# Recognizing a Helical Face of a Bacterial HPt Domain

A surface that mixes nonpolar patches with charged side chains poses a double problem: a partner must cover the nonpolar parts closely without stranding a charge away from water. The site in this study, on a bacterial HPt domain-containing protein, was of that kind, formed by several helices and a loop. The partner was a 69-residue helical minibinder. All structures and binding outcomes here were computed, and none came from an assay.

Target sequence: MASLSSEPRITAPALDRPIDLVHLSRVAFGDRALEREVLGLFMRQSAIQLDRLKGARTAQTFGVAAHTLKGSALGIGAQHVAIIAAEAEALAGQHDTAEAFEVLARLEARVAESHLYISQLLAGGH

Starting binder sequence: MPEADRELYDFFLEIFRRILRYIRRNGFSEEEKERVAELFELAQPNLKDLFKENPDLKEAFEAIYREFL

Co-folded model of the target and the binder:
Amino acid sequence: MASLSSEPRITAPALDRPIDLVHLSRVAFGDRALEREVLGLFMRQSAIQLDRLKGARTAQTFGVAAHTLKGSALGIGAQHVAIIAAEAEALAGQHDTAEAFEVLARLEARVAESHLYISQLLAGGH
Amino acid sequence: MPEADRELYDFFLEIFRRILRYIRRNGFSEEEKERVAELFELAQPNLKDLFKENPDLKEAFEAIYREFL
């Protein structure tokens, strides 16, 4: 009798997706060309702000970059990035600590995850 | 001047400009107004410090929103 326990995982990916596709569709009115433009803006912005975070020498520089990344992620539904960027923003006063470096490593992983997912969306169309 | 959130402002501004182009081509509904309002509500707390320091940027941002009304 069947391996039924292996199949239910399809419903979980919607909750764990790097991009909240419902939110993205609301921002872009379901228009694929507009979705593509919005996703491209996020890929560029997130790469810039991640580089700034990695090079930040002050709490202010770190905090601004984390805040900007968080806000842009929220704007398009990049929910995994937004969560970790908020953690980084809270640590701006400790930007030169092991704790901040660990959050930054996790943030870099989530940005890379989102970029891969977006690339798959743009390449696949449907 | 320390424009802490200028890039975030530009990011949202670019999104809103593209939305305006879409609306001008396809029409404007009450549902679309609601979606734009949600994005404005999401954006404003993240731009609070920039707007406090730059009232002219706040006015320009709100003027864009008024075009959706």
């Amino acid at each position: 009798m069947a391996s039924l326990s292996s199949e239910p995982r399809i419903t979980a990916p919607a909750l764990d997706r790097p991009i909240d596709l419902v939110h993205l569709s609301r921002v872009a009115f379901g228009d694929r060309a507009l979705e593509r433009e919005v996703l491209g803006l996020f890929m560029r912005q997130s790469a810039i702000q991640l580089d700034r975070l990695k090079g930040a020498r002050t709490a202010q520089t770190f905090g601004v970059a984390a805040h900007t990344l968080k806000g842009s992620a929220l704007g398009i539904g990049a929910q995994h990035v937004a969560i970790i960027a908020a953690e980084a923003e809270a640590l701006a006063g400790q930007h030169d600590t092991a704790e901040a470096f660990e959050v930054l490593a996790r943030l870099e992983a989530r940005v890379a995850e989102s970029h891969l997912y977006i690339s798959q969306l743009l390449a696949g169309g449907h | 001047m320390p424009e802490a959130d200028r890039e975030l402002y530009d990011f949202f501004l670019e999104i809103f400009r593209r939305i305006l182009r879409y609306i001008r081509r396809n029409g404007f509904s009450e549902e679309e107004k609601e979606r734009v309002a949600e994005l404005f509500e999401l954006a404003q707390p993240n731009l609070k410090d920039l707007f406090k320091e730059n009232p002219d940027l706040k006015e320009a941002f709100e003027a864009i929103y008024r075009e959706f009304l």

In the starting model, the binder's first helix ran across the target from Val64 to the loop bearing Phe29, while its second helix met Arg26, Val27, Leu74 and His67 of the target. Every mutation was made in the binder, and each trial was built on and compared with the best design so far, called the reference.

## Trial 1: R35T

In the model, R35T left the binder about as sticky toward the target as before. The binder's Arg35, in the second helix, had packed against the target's Arg26 and Phe29, bringing two positive charges close together. Threonine removed that pairing and still touched both residues. Any relief of repulsion apparently counted for little, and the starting design remained the reference.

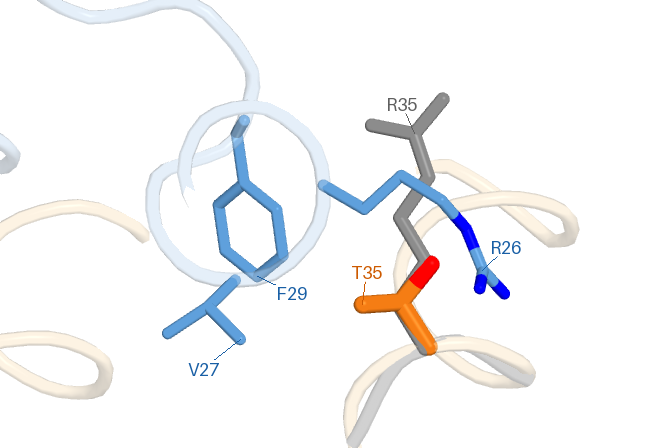
R35T beside the target's Arg26, Val27 and Phe29, with the old side chain gray, the new one orange and target residues blue. Throughout, dashed lines are the polar contacts of just the one model drawn; a bond that most other predictions lack is treated as absent in the text.

## Trial 2: A4R, E7V, I19D, Y22A

A4R, E7V, I19D and Y22A yielded a binder predicted to grip far less firmly than the reference. All lay in the first helix. Ala4 had rested on the target's Val64, Glu7 had bonded to its Gln49 and Arg52, and Ile19 and Tyr22 had covered its Phe29. The variant could not be placed reliably, so its contacts were unknown. Putting a carboxylate beside an aromatic ring while removing a neighboring ring was plausibly costly, but no single mutation could be blamed.

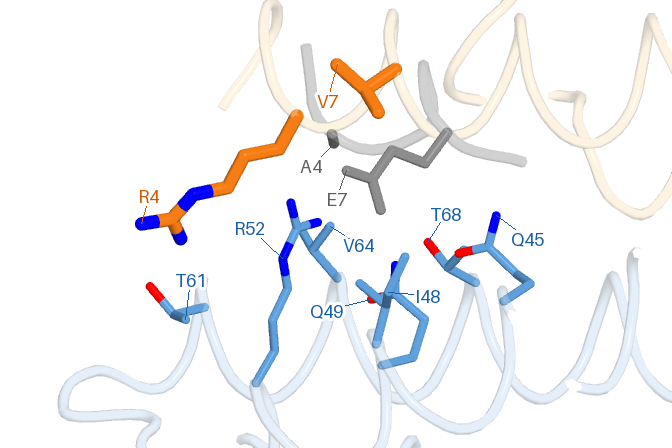
A4R and E7V, laid onto the earlier design's pose, near the target's Gln49, Arg52 and Val64.

## Trial 3: L8Y, F11Y, R18M, L39K

Modeling suggested that, upon L8Y, F11Y, R18M and L39K, the binder lost affinity. Its position on the target became uncertain. In the reference, the binder's Leu8 lay on the target's Thr68, Gly71 and Ser72, and its Phe11 fitted among Leu41, Phe42, Gln45, Ser72 and Ile76 of the target. Tyrosines there may have been too bulky or too polar. The variant also gave up Arg18's salt bridge to the target's Glu37 and put a charge at position 39, which had faced the target's Val27.

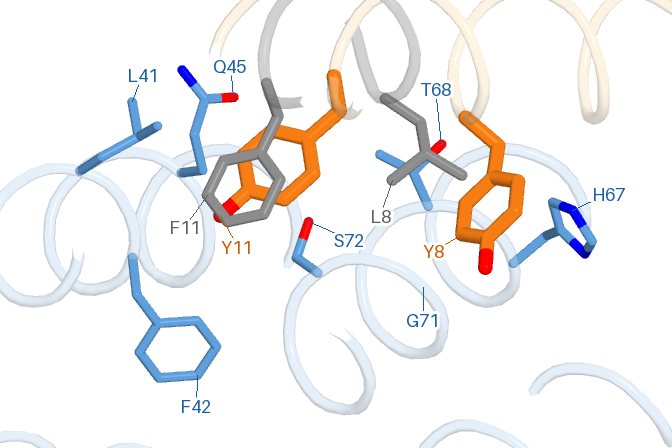
F11Y and L8Y with the target's Leu41, Phe42, Gln45, Thr68, Gly71 and Ser72.

## Trial 4: L8G, I15R, I19L, R35V

Predicted affinity for the variant carrying L8G, I15R, I19L and R35V fell steeply. No dependable arrangement of the complex emerged. Glycine removed the Leu8 side chain and tends to loosen a helix, while arginine brought a charge to where the binder's Ile15 had met the target's nonpolar Val38. Either could have contributed, and the effects of I19L and R35V, both beside the target's Phe29, could not be separated from theirs.

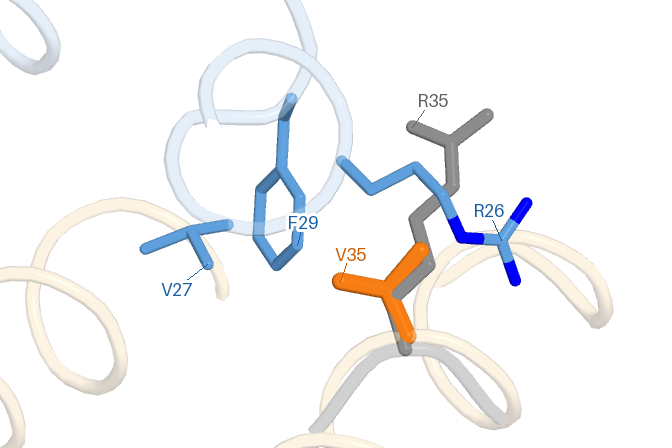
R35V, laid onto the earlier design's pose, near the target's Arg26, Val27 and Phe29.

## Trial 5: L8N

L8N rendered the modeled binder less sticky toward the target. This mutation alone was enough to leave the binding geometry unresolved. Leucine had covered the target's Thr68, Gly71 and Ser72, where the absence of a glycine side chain lets a partner approach the helix closely. Asparagine is similar in size, but its amide is costly to remove from water, which suggested that this patch favored nonpolar cover.

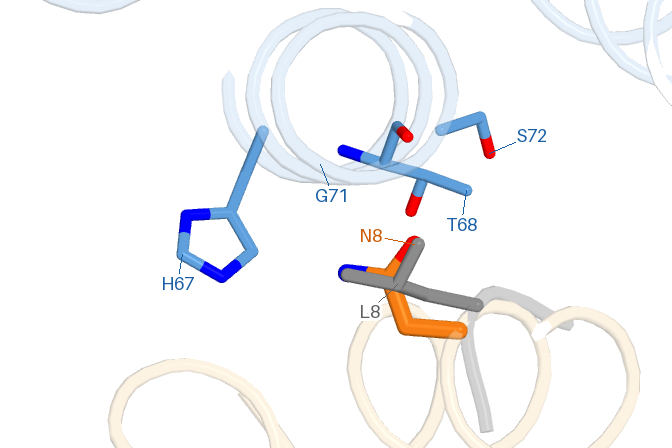
L8N facing the target's His67, Thr68, Gly71 and Ser72.

## Trial 6: L8E, R35K, E38V, L42E

L8E, R35K, E38V and L42E gave a binder expected to hold the target less firmly than the reference. The model offered no trustworthy placement. Carboxylates replaced both Leu8 and Leu42, the latter a second-helix residue that had leaned on the target's Leu74. Valine could not reproduce the salt bridge from the binder's Glu38 to the target's Arg26, while lysine preserved the charge at position 35. Poorer nonpolar packing was one reasonable explanation among several.

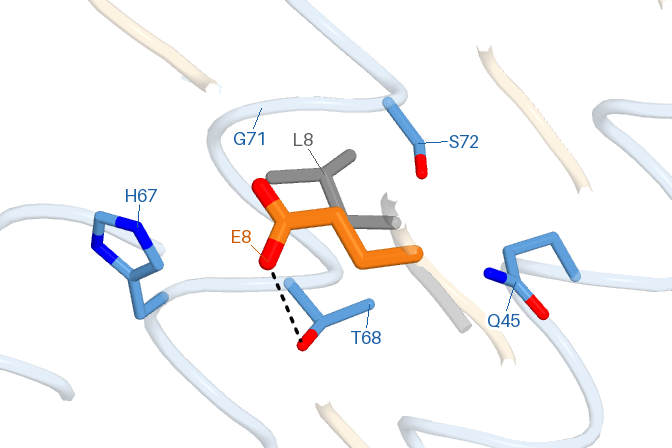
L8E near the target's Gln45, Thr68, Gly71 and Ser72.

## Trial 7: E7L, L8Y, E32P, R35V

With E7L, L8Y, E32P and R35V, the calculations pointed to a loss of affinity. They did not settle on a convincing complex. Leucine could not form Glu7's polar links to the target's Gln49 and Arg52, and proline might have disturbed the second helix where Glu32 touched the target's Phe29. Tyrosine again displaced Leu8, as in trial 3, although again in company that obscured its own effect.

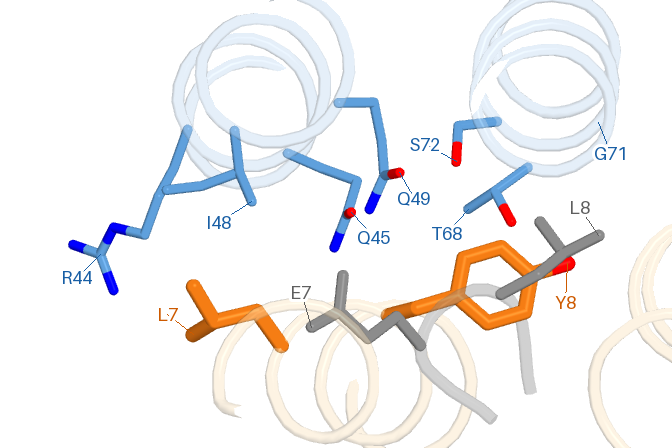
L8Y and E7L with the target's Gln45, Gln49, Thr68, Gly71 and Ser72.

## Trial 8: E7R, F11E, R18K, R35Y

Computed affinity went down for the combination of E7R, F11E, R18K and R35Y. The new contacts could not be read with confidence. Arg7 reversed the charge opposite the target's Arg52, and Glu11 put an acid in the largely nonpolar hollow formed by the target's Leu41, Phe42 and Ile76. Both seemed chemically unfavorable, though the changes at binder positions 18 and 35 may also have mattered.

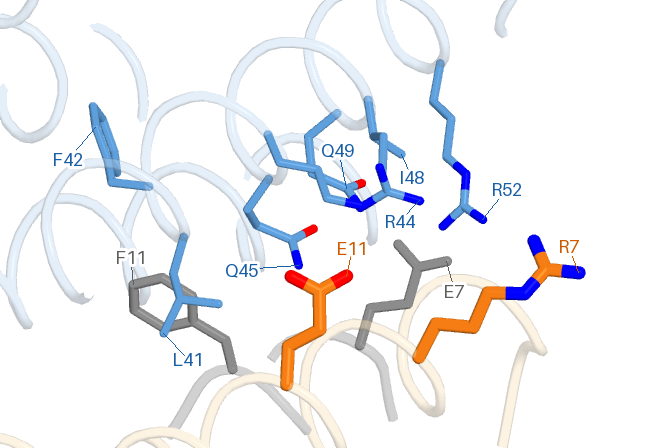
F11E and E7R, laid onto the earlier design's pose, near the target's Leu41, Phe42, Gln49 and Arg52.

## Trial 9: N46E

In the prediction, N46E made the binder much stickier toward the target. Asn46, in the binder's second helix, had made a hydrogen bond involving the backbone with the target's His67. Glutamate kept that bond, packed against His67 and formed a salt bridge with the target's Lys70. Its extra methylene and negative charge probably let it engage a partner that asparagine had left unused. This variant became the reference.

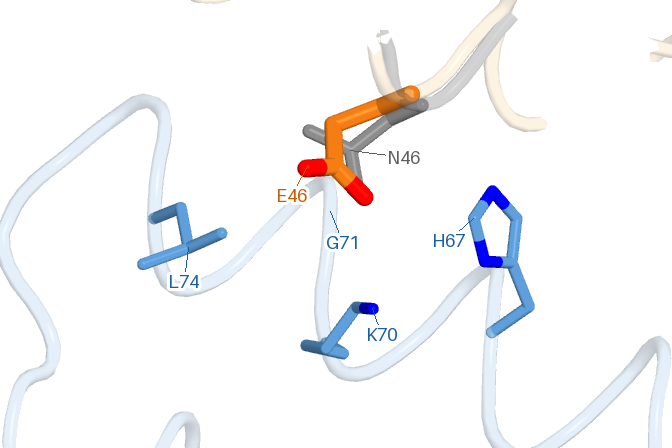
N46E beside the target's His67, Lys70, Gly71 and Leu74.

## Trial 10: D5E, L8G

D5E and L8G produced a binder whose predicted grip was far weaker than that of the new reference. It had no well-defined position on the target. The binder's Asp5 had only grazed the target's Val64, whereas Leu8 had been seated against the target's helix at Gly71. Losing the leucine was the likelier cause, in keeping with trial 5, although D5E was not tested alone.

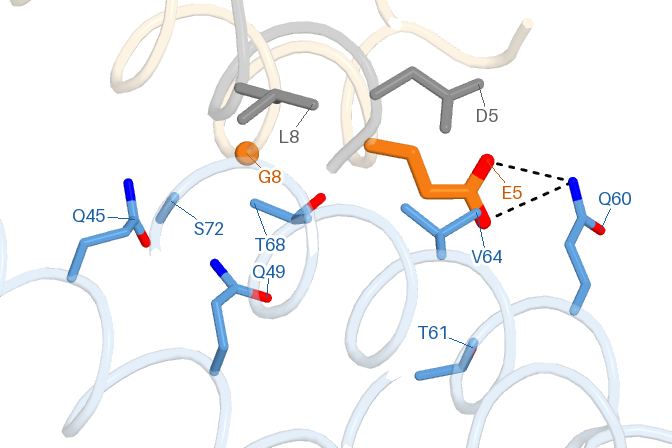
L8G and D5E near the target's Val64, Thr68 and Ser72.

## Trial 11: R18H

Modeling indicated that R18H cost the binder affinity. Arg18, in the first helix, had packed against the target's Glu37 and Leu41 and formed a salt bridge with Glu37. Histidine still touched and hydrogen-bonded to Glu37, but exchanged Leu41 for the target's Leu34. A shorter, mostly neutral side chain appeared to be an incomplete substitute for the long, charged arginine.

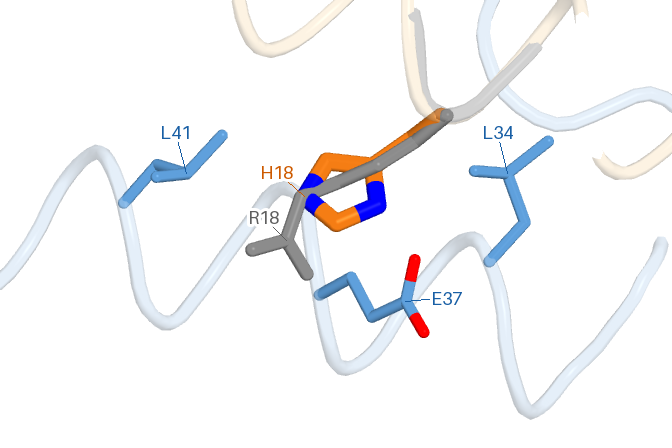
R18H with the target's Leu34, Glu37 and Leu41.

## Trial 12: E7D, R35A, L39F, F68I

Predicted affinity went up for the variant with E7D, R35A, L39F and F68I. Asp7 preserved the hydrogen bond to the target's Gln49 and the salt bridge to its Arg52. Ala35 still touched the target's Arg26 and Phe29, without the like-charge pairing. Phe39 kept leucine's contact with the target's Val27 and extended to its Gly75, on which the binder's Phe12 no longer packed. Position 68, in the binder's third helix, made no lasting target contact before or after.

The broader ring at position 39 was a plausible contributor, especially since removing Arg35 had changed little in trial 1, but no mutation was isolated. All four were carried into the new reference.

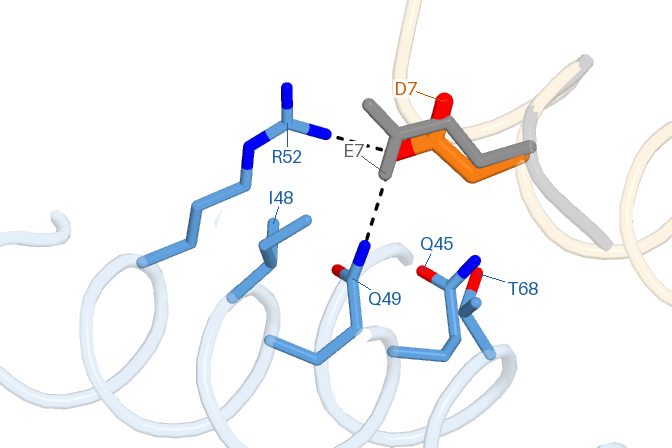
E7D near the target's Gln45, Gln49 and Arg52.

## Trial 13: F12H, R18M, E32K, E38V

Together, F12H, R18M, E32K and E38V rendered the modeled binder far less sticky. Met18 packed on the target's Glu37, Val38 and Leu41 but could not keep the salt bridge. Val38 of the binder lost the bridge to the target's Arg26 and scarcely reached it. His12 was marginal to the interface, as Phe12 had been, and Lys32 still met the target's Phe29. Contact with the target's Leu74 passed from the binder's Leu42 to its Glu46. The lost ion pairs may well have outweighed the added methionine packing.

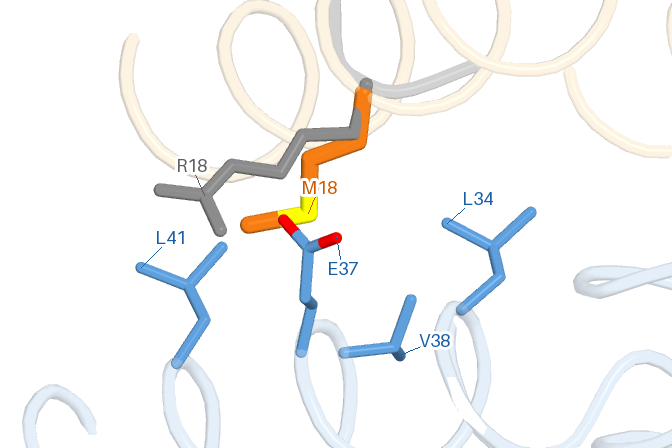
R18M among the target's Leu34, Glu37, Val38 and Leu41.

## Trial 14: I19L, E32Q

I19L and E32Q yielded a binder computed to grip about as firmly as the reference. Both positions stayed against the target's Phe29. Leu19 also reached the target's Leu34, and the binder's Arg18 regained contact with the target's Leu41. These conservative changes seemed to be tolerated, but the extra contacts brought no evident benefit, and the reference was unchanged.

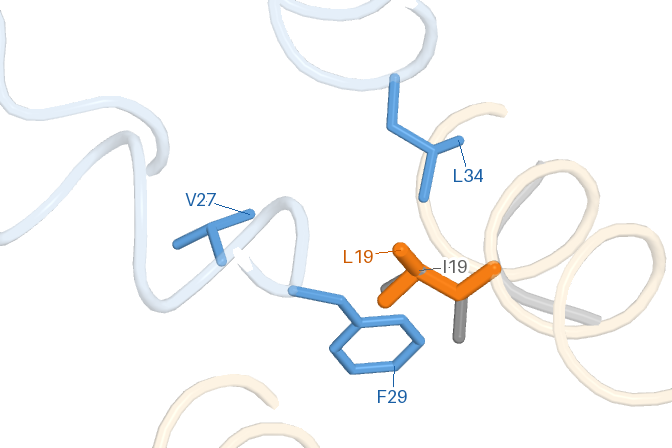
I19L beside the target's Val27, Phe29 and Leu34.

## Trial 15: A4Q

Upon A4Q, the binder was predicted to retain roughly its previous affinity. In the reference, Ala4 packed on the target's Val64 and shared a backbone hydrogen bond with its Thr68. Glutamine kept the packing, lost the bond and found no partner for its amide, while the binder's Arg18 again touched the target's Leu41. The mutation was not retained.

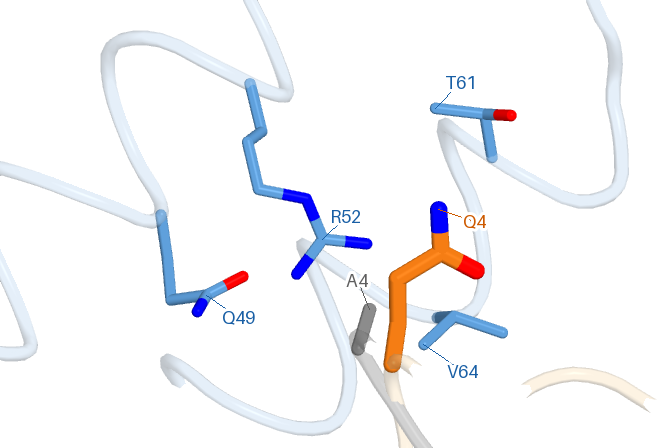
A4Q near the target's Gln49, Arg52 and Val64.

## Trial 16: A4Q, D7A

Predicted affinity rose when A4Q was combined with D7A. Ala7 gave up aspartate's bonds to the target's Gln49 and Arg52 and only brushed the surface. Gln4 now took a different position, hydrogen-bonding to Gln49 and packing on Arg52 in place of alanine's contacts with the target's Val64 and Thr68. The salt bridge between the binder's Arg21 and the target's Glu37 was also lost.

Because A4Q alone had been neutral, D7A made the difference on that background, perhaps by clearing room for the glutamine one helical turn away. Whether D7A would have helped alone was not tested. The double variant became the reference.

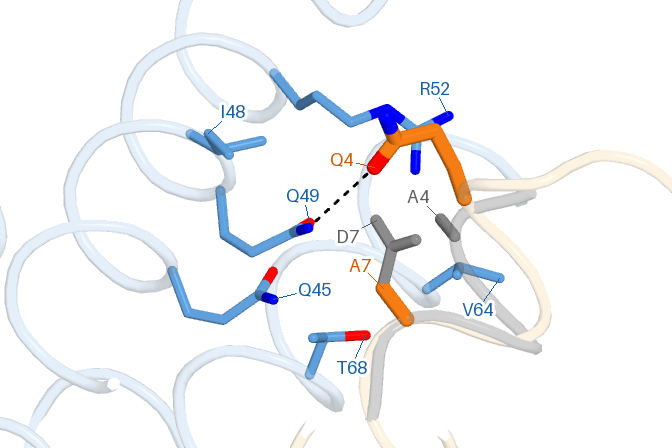
A4Q and D7A with the target's Gln45, Gln49, Arg52, Val64 and Thr68.

## Trial 17: Q4Y, D5N, L8Q, E32Q

In the model, Q4Y, D5N, L8Q and E32Q left the binder much less sticky toward the target. Its placement could no longer be trusted. Tyrosine replaced the glutamine that had engaged the target's Gln49, and an amide once more replaced the binder's Leu8, echoing trial 5. These were likelier liabilities than the mild changes at the peripheral Asp5 and at Glu32, though the trial did not distinguish them. The reference stayed as it was.

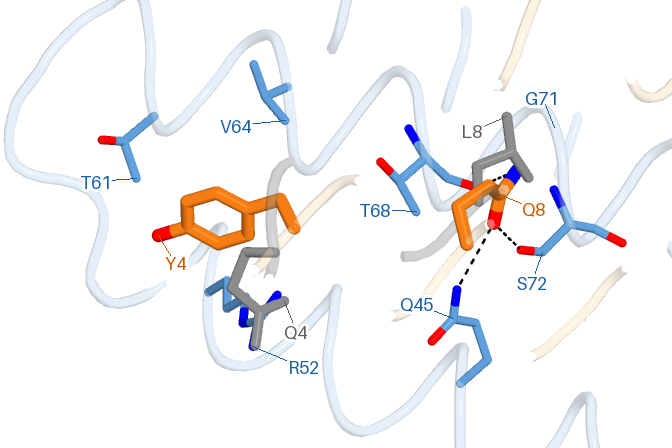
Q4Y and L8Q near the target's Arg52, Val64, Thr68, Gly71 and Ser72.

## The resulting design

The best design overall came from trial 16. It differed from the start by A4Q, E7A, R35A, L39F, N46E and F68I, and was predicted to bind far more strongly, with a confidently modeled interface.

Final binder sequence: MPEQDRALYDFFLEIFRRILRYIRRNGFSEEEKEAVAEFFELAQPELKDLFKENPDLKEAFEAIYREIL

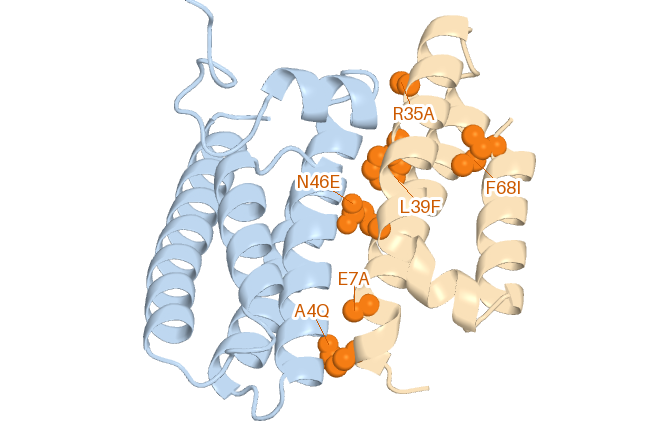
The whole final complex, with the target pale blue, the binder pale orange and the side chains that differ from the start as orange spheres.

## What the site asked of a binder

The predictions favored a nonpolar center. Leucine at binder position 8 covered the target's Thr68, Gly71 and Ser72, and every variant that replaced it fared worse, although only asparagine was tested alone. Phe11 occupied the hollow beside the target's Leu41, Phe42 and Ile76. The binder's Ile15, Phe39 and Leu42 covered the target's Val38, Val27 and Leu74, respectively, while its Ile19, Tyr22, Ile23 and Val36 gathered around the target's Phe29. Support for these other positions rested on modeled contacts and, where tested, combined mutations.

Around that center, the predictions favored long side chains of complementary charge: glutamate at binder position 46 for the target's Lys70, arginine at 18 for its Glu37 and, less certainly, glutamate at 38 for its Arg26. Near the target's Gln49 and Arg52, they preferred glutamine at binder position 4 with a small alanine at 7, even at the price of a salt bridge. Position 35 did not need its arginine. The changes to avoid, by these calculations, were polar, charged, aromatic or glycine replacements of Leu8, probably charges elsewhere in the nonpolar center, and loss of the ion pairs with the target's Glu37 and Arg26 that the binder's positions 18 and 38 supplied.